# A helical minibinder against YhbY

An arginine projecting from a helix of YhbY, a ribosome assembly RNA-binding protein from Bacillota, marked the binding site. In the starting model it paired with two glutamates, one from each helix of a 69-residue minibinder.

Target sequence: MITGKQRAYLRKMAHQLEPIFQIGKEGVTDAFIDGLNKALTKREILKVHILETAMLDTRDTCNYVAERLGAEPVQAIGNKFIIYRKSDEEKYRKIELPRK

Starting binder: DEIIEKIYDEIIDILEEILGELEDIINFIKQEIQNNPGDSEELREILAILYQIYELIEEFMLAVVEANQ

Folding the sequences together gives this model.
């Protein structure tokens, strides 16, 4: 579990990210989760855009997706949320969190 | 030193909780705007203020983190 200090660091790092994943009218599918899992392994932090047509609550969706992936929710505001997961592949570990 | 670090950590935790509440309030207001798009000017002004408060809290938290290092 990450601390408040670590979450603040991740939020700052994520400000400049563009969302590369979107959730549309089909919602959170198994295929979406699988694709996001692979991307998290490589990037460790992702911004997800919830399209208006999805009709999903941002907080609930962020928490659900994070739970499905064993990831940490970082921010859930507006129509976007951010999740973080330390990569289980050492070659992709790039994010160094501040000490607890 | 140990006590001061603990105080800073507690301040950060409280501010994180406040940021989470602000996210929820912001999301609620955005939904109200969607429900009443033609008459939402006051809500949009409130939303702008809340985003400003959110950013200020983030800046303050980063300053606290830096001071504790």
């Amino acid at each position: 579990m990450i601390t408040g200090k670590q979450r603040a660091y991740l939020r700052k790092m994520a400000h400049q990210l563009e969302p590369i994943f979107q959730i549309g009218k089909e919602g959170v599918t198994d295929a979406f989760i699988d694709g996001l899992n692979k991307a998290l392994t490589k990037r460790e932090i992702l911004k997800v855009h919830i399209l208006e047509t999805a009709m999903l609550d941002t907080r609930d969706t962020c928490n659900y997706v994070a739970e499905r992936l064993g990831a940490e929710p970082v921010q859930a505001i507006g129509n976007k949320f951010i999740i973080y997961r330390k990569s289980d592949e050492e070659k992709y570990r790039k994010i160094e969190l501040p000490r607890k | 030193d140990e006590i001061i670090e603990k105080i800073y950590d507690e301040i950060i935790d409280i501010l994180e909780e406040i940021l989470g509440e602000l996210e929820d309030i912001i999301n609620f207001i955005k939904q109200e705007i969607q429900n009443n798009p033609g008459d939402s000017e006051e809500l949009r002004e409130i939303l702008a203020i809340l985003y400003q408060i959110y950013e200020l809290i983030e800046e303050f938290m980063l300053a606290v983190v830096e001071a504790n290092q």

All structures and binding effects here were computed, not measured, and may be mistaken. Each variant was made from and compared with the best design so far, called the reference.

## 1. Binder position 19

The model suggested that aspartate in place of Leu19 greatly loosened binding. The leucine, on the first helix, had only grazed target Arg11, yet the variant had no reliable pose. That contact explained little, though a charge here may have disturbed the binder's own packing.

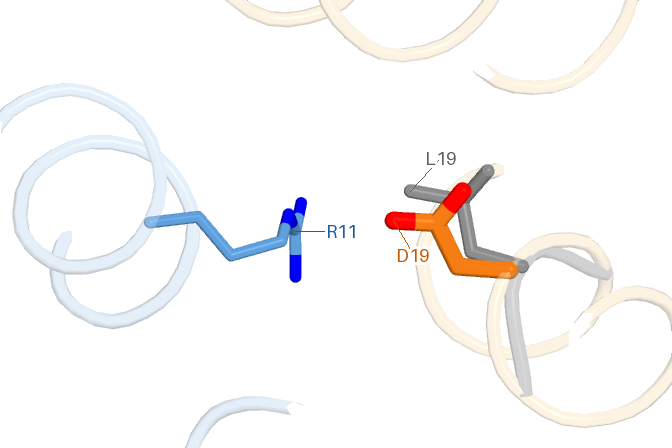
Aspartate (orange) in place of Leu19 (gray), overlaid on the reference pose, with target Arg11 (blue). The close-ups each come from a single predicted structure, whose polar contacts are dashed; the text goes by what most predictions agree on, which may be fewer bonds.

## 2. Binder position 68

With threonine in place of Asn68, the binder was predicted to bind more readily. The asparagine, ending the second helix, had no lasting partner, whereas threonine hydrogen-bonded to target Lys5 and, through its backbone, to target Arg99. Binder Met61 also settled against target Ala8, and binder Val65 and Gln69 against target Pro98. This variant became the reference.

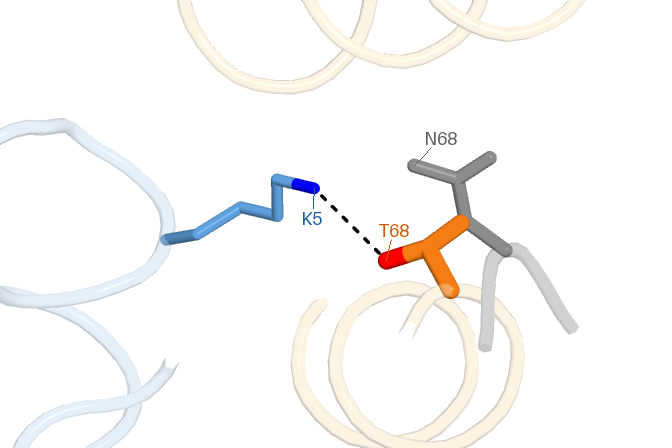
Threonine in place of Asn68, with target Lys5.

## 3. Binder position 68

For serine in place of Thr68, the computed consequence was weaker binding. Serine kept the hydrogen bond to target Lys5, but the binder lost its contacts with target Pro98 and Arg99. Threonine's methyl group perhaps helped position this end of the helix.

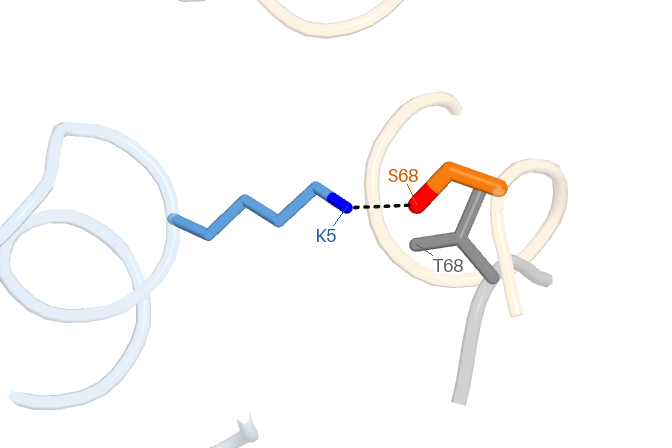
Serine in place of Thr68, with target Lys5.

## 4. Binder position 58

The predicted binding outlook for proline in place of Glu58 was strongly negative. The glutamate had formed a salt bridge with target Arg11 and a hydrogen bond with target His15, and the variant could not be placed with confidence. Besides removing the charge, proline probably distorted the second helix.

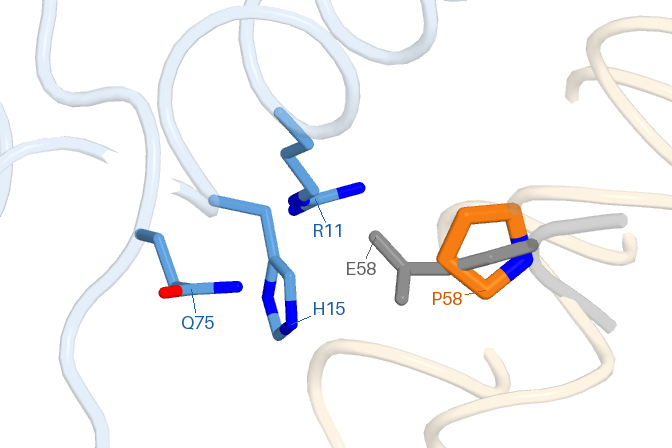
Proline in place of Glu58, with target Arg11, His15 and Gln75.

## 5. Binder positions 12, 19, 23 and 54

Threonine in place of Ile12, arginine in place of Leu19, glutamine in place of Glu23 and leucine in place of Tyr54 together gave a large predicted loss. No dependable pose emerged. Previously, Ile12 had rested on target Gly4 and Lys5, and Leu19 had brushed target Arg11. Glu23 had paired with target Arg59, and Tyr54 had hydrogen-bonded to target Gln75. This variant alone could not apportion the blame.

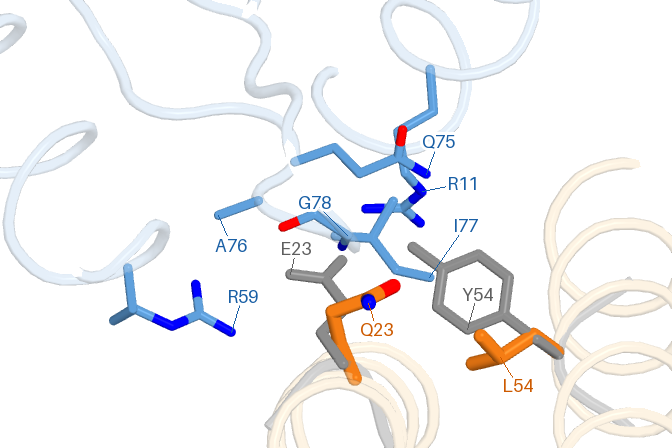
Glutamine in place of Glu23 and leucine in place of Tyr54, overlaid on the reference pose near target Arg11, Arg59, Gln75 and Ile77.

## 6. Binder position 16

Modelling indicated that glutamine in place of Glu16 loosened binding sharply. This first-helix glutamate had lain against target Gly4 and formed salt bridges with target Arg7 and Arg11. The similarly sized but neutral glutamine left the pose uncertain, suggesting that the charge mattered.

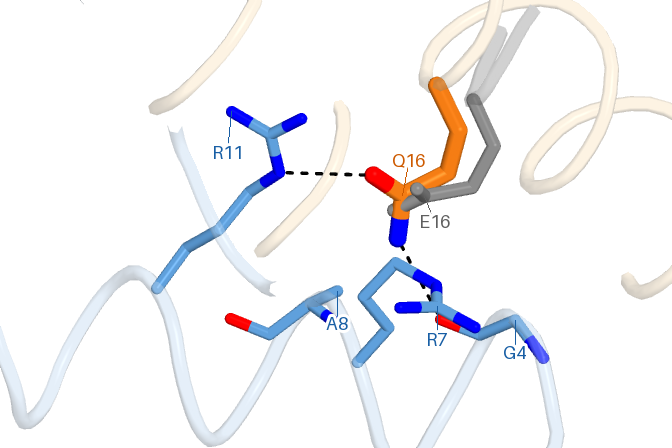
Glutamine in place of Glu16, with target Gly4, Arg7, Ala8 and Arg11.

## 7. Binder position 23

With glutamine in place of Glu23, the binder was expected to bind far less readily. The glutamate had paired with target Arg59 and lain along the target strand, touching Gln75 and Ile77 and hydrogen-bonding to the Ala76 backbone. No convincing pose remained, probably because the salt bridge was gone. This replacement alone could have accounted for variant 5.

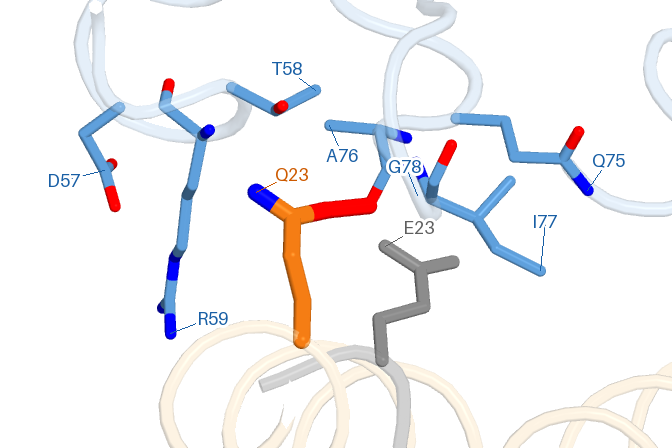
Glutamine in place of Glu23, with target Arg59, Gln75, Ala76 and Ile77.

## 8. Binder position 65

Leucine in place of Val65 made predicted binding much worse. The valine, on the second helix, had nestled against target Lys5 and Pro98, and the variant found no trustworthy pose. The longer side chain may not have fitted that space.

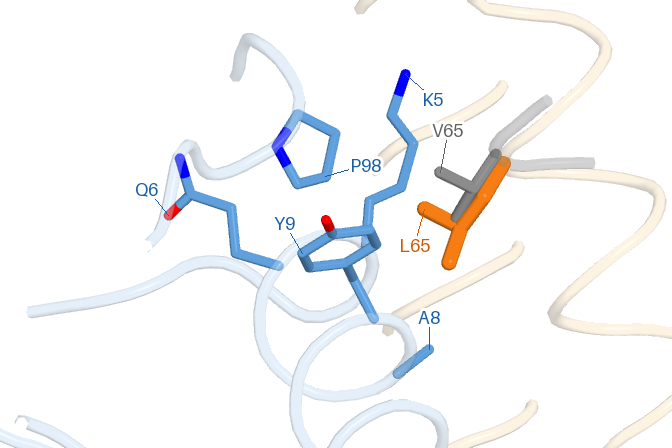
Leucine in place of Val65, overlaid on the reference pose near target Lys5, Ala8, Tyr9 and Pro98.

## 9. Binder position 16

For aspartate in place of Glu16, the computed outlook was strongly positive. Aspartate kept the packing on target Gly4 and Arg7 and the salt bridges with target Arg7 and Arg11. Binder Asp13 gained a hydrogen bond to the target Gly4 backbone, while the binder's tail lost those to target Lys5 and Arg99. The shorter acid may have drawn the first helix closer. This variant became the reference.

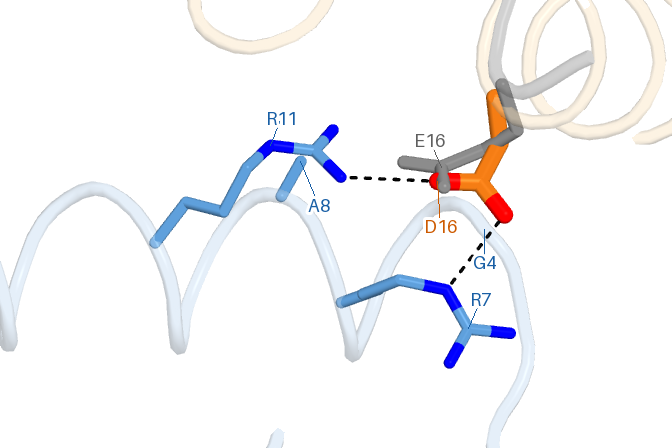
Aspartate in place of Glu16, with target Gly4, Arg7, Ala8 and Arg11.

## 10. Binder position 58

The verdict on methionine in place of Glu58 was a predicted loss. The salt bridge with target Arg11 gave way to simple packing. Binder Leu19 now leaned on that arginine and binder Glu23 paired with it, apparently without making up for the missing acid.

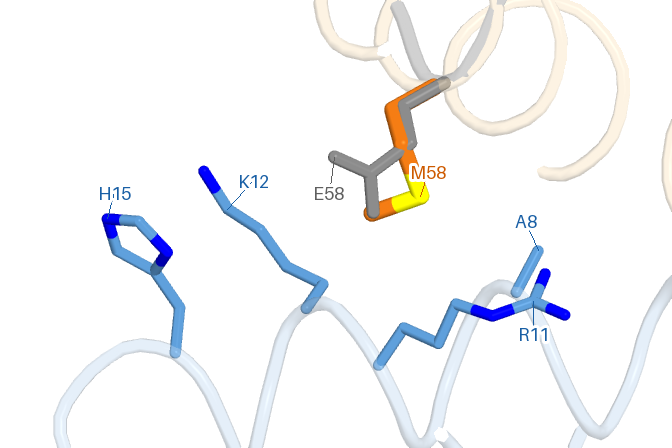
Methionine in place of Glu58, with target Ala8, Arg11, Lys12 and His15.

## 11. Binder position 66

The modelled complex suggested that methionine in place of Glu66 left binding about the same. A salt bridge from the second helix to target Lys12 disappeared, and methionine found no steady partner. That ion pair seemed to contribute little, and the reference stood.

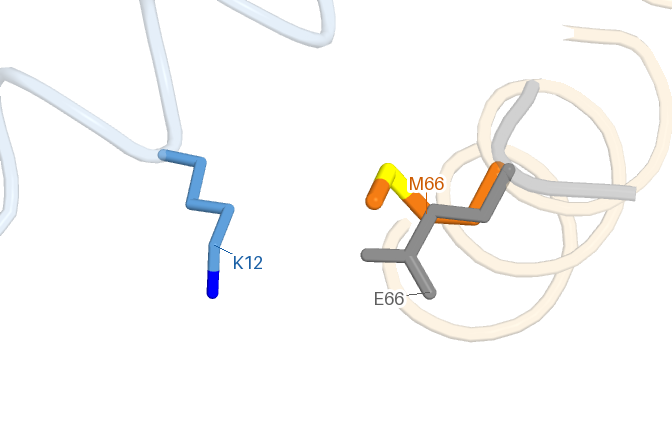
Methionine in place of Glu66, with target Lys12.

## 12. Binder positions 10, 12, 20 and 34

With glutamine in place of Glu10, valine in place of Ile12, methionine in place of Gly20 and asparagine in place of Gln34, the binder was predicted to bind more readily. Along the first helix, position 10 still had no steady contact, Val12 still touched target Gly4 and Lys5, and Met20 kept the backbone hydrogen bond to target Arg59. Position 34 lost a hydrogen bond to target Glu52, while binder Thr68 regained its bond to target Lys5. Replacing glycine may have steadied the helix, but no replacement was tested alone. All four entered the reference.

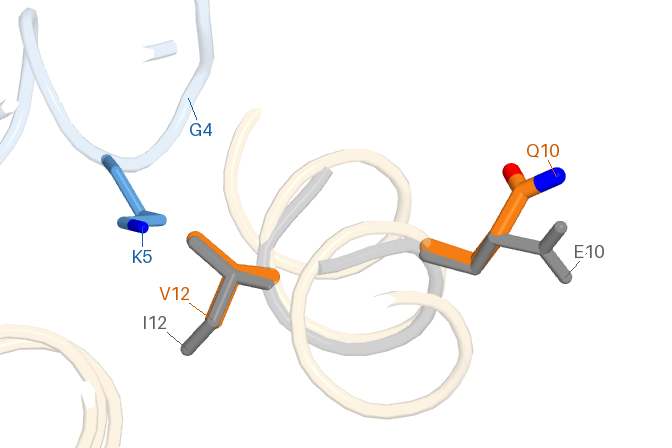
Valine in place of Ile12 and glutamine in place of Glu10, with target Gly4 and Lys5.

## 13. Binder position 58

The computed consequence of tyrosine in place of Glu58 was much weaker binding. Tyrosine traded the salt bridge with target Arg11 for packing and a hydrogen bond to the target Lys12 backbone. Binder Leu19 and Glu23 again engaged the arginine, but binder Val65 and Thr68 lost hold of target Pro98 and Lys5, respectively. The ring's bulk may have compounded the loss of charge.

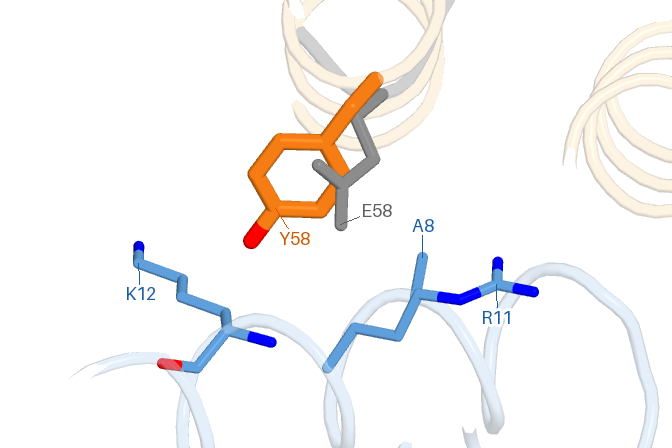
Tyrosine in place of Glu58, with target Ala8, Arg11 and Lys12.

## 14. Binder position 5

The predicted outlook for phenylalanine in place of Glu5 was neutral. Neither side chain, early in the first helix, made lasting contact with the target, and the replacement was not kept.

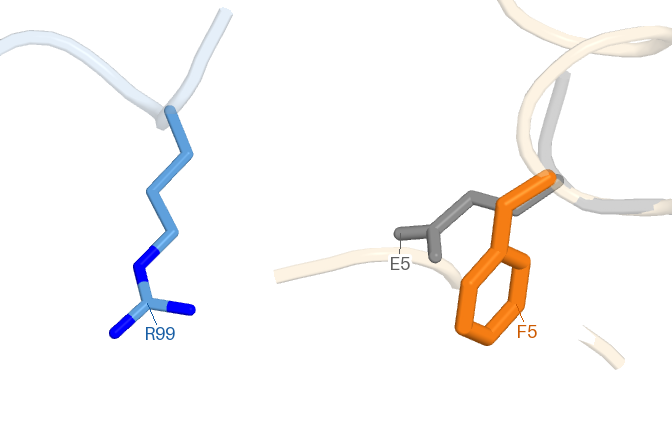
Phenylalanine in place of Glu5, with target Arg99.

## 15. Binder position 54

Valine in place of Tyr54 came out as a large predicted loss. From the second helix, tyrosine had hydrogen-bonded to target Gln75 and rested on target Ile77. Valine, presumably too short, did neither. Binder Glu23 also stopped packing against target Ala76, although binder Met20 now lay against target Arg59.

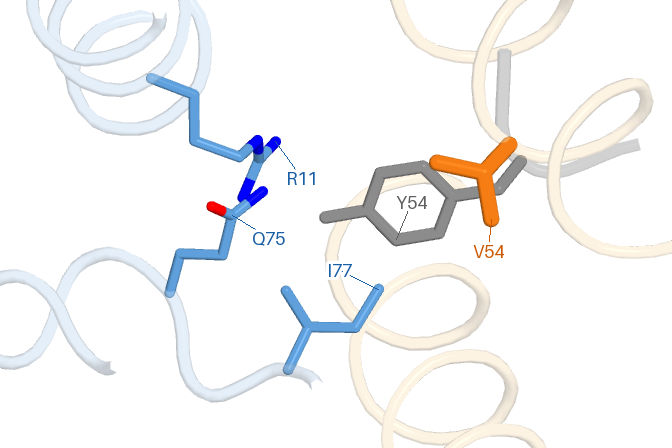
Valine in place of Tyr54, with target Arg11, Gln75 and Ile77.

## 16. Binder position 62

The model indicated that isoleucine in place of Leu62 left binding essentially unchanged. Both isomers sat against target Ala8 and Lys12, so this second-helix position seemed to tolerate either branching. The reference kept leucine.

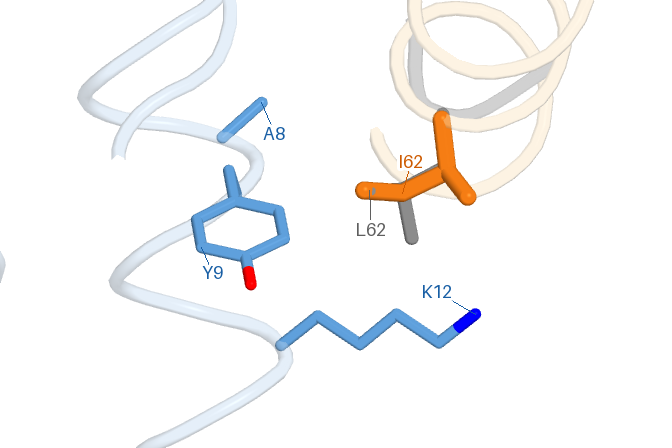
Isoleucine in place of Leu62, with target Ala8, Tyr9 and Lys12.

## 17. Binder positions 30, 58, 67 and 69

With valine in place of Lys30, alanine in place of Glu58, leucine in place of Ala67 and aspartate in place of Gln69, the binder was expected to bind less readily. Position 30 lost its contact with target Gly78, position 58 its salt bridge with target Arg11, and position 69 its packing on target Pro98. Position 67 remained without a partner, and binder Thr68 let go of target Lys5. Losing Glu58 was a plausible cause, but was not isolated here.

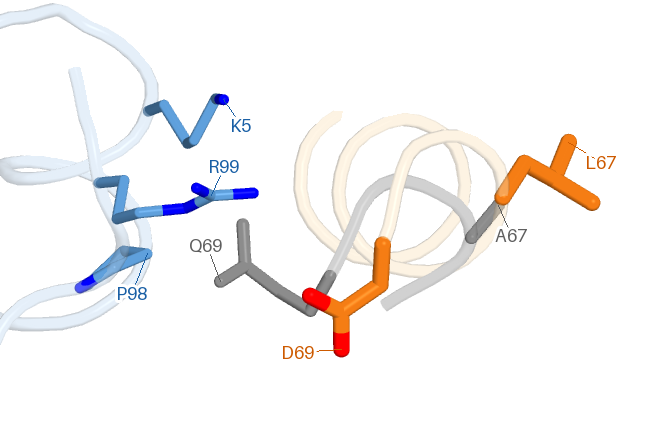
Aspartate in place of Gln69 and leucine in place of Ala67, with target Lys5, Pro98 and Arg99.

## The final design

Variant 12 was the best overall, with a confidently modelled interface and far better predicted binding than the start. Its new residues were Gln10, Val12, Asp16, Met20, Asn34 and Thr68.

Final binder: DEIIEKIYDQIVDILDEILMELEDIINFIKQEINNNPGDSEELREILAILYQIYELIEEFMLAVVEATQ

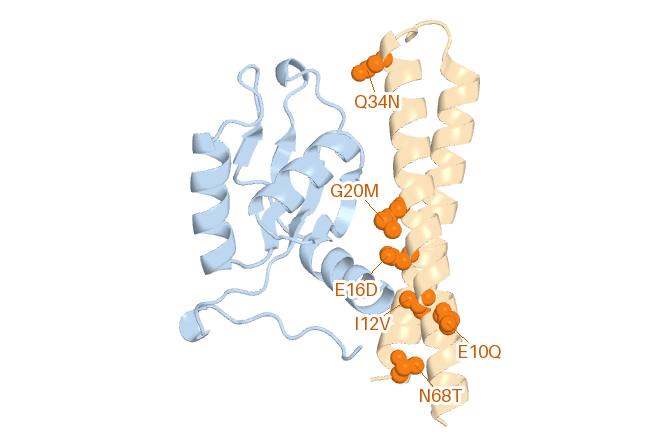
The final complex, with the target pale blue, the binder pale orange and side chains that differ from the start as orange spheres.

## What YhbY wanted from a binder

The predictions favored acids facing the target's arginines: binder Asp16 against Arg7 and Arg11, binder Glu23 against Arg59, and binder Glu58 against Arg11. At position 16, aspartate was much preferred to glutamate. They also favored tyrosine at binder position 54 to reach target Gln75 and Ile77, compact valine at 65 against target Lys5 and Pro98, and threonine at 68. Binder positions 5, 62 and 66 tolerated the replacements tried.

The predictions argued against neutral side chains at binder positions 16, 23 and 58, with proline and tyrosine especially costly at 58. They also disfavored aspartate at 19, a short side chain such as valine at 54, and the longer leucine at 65.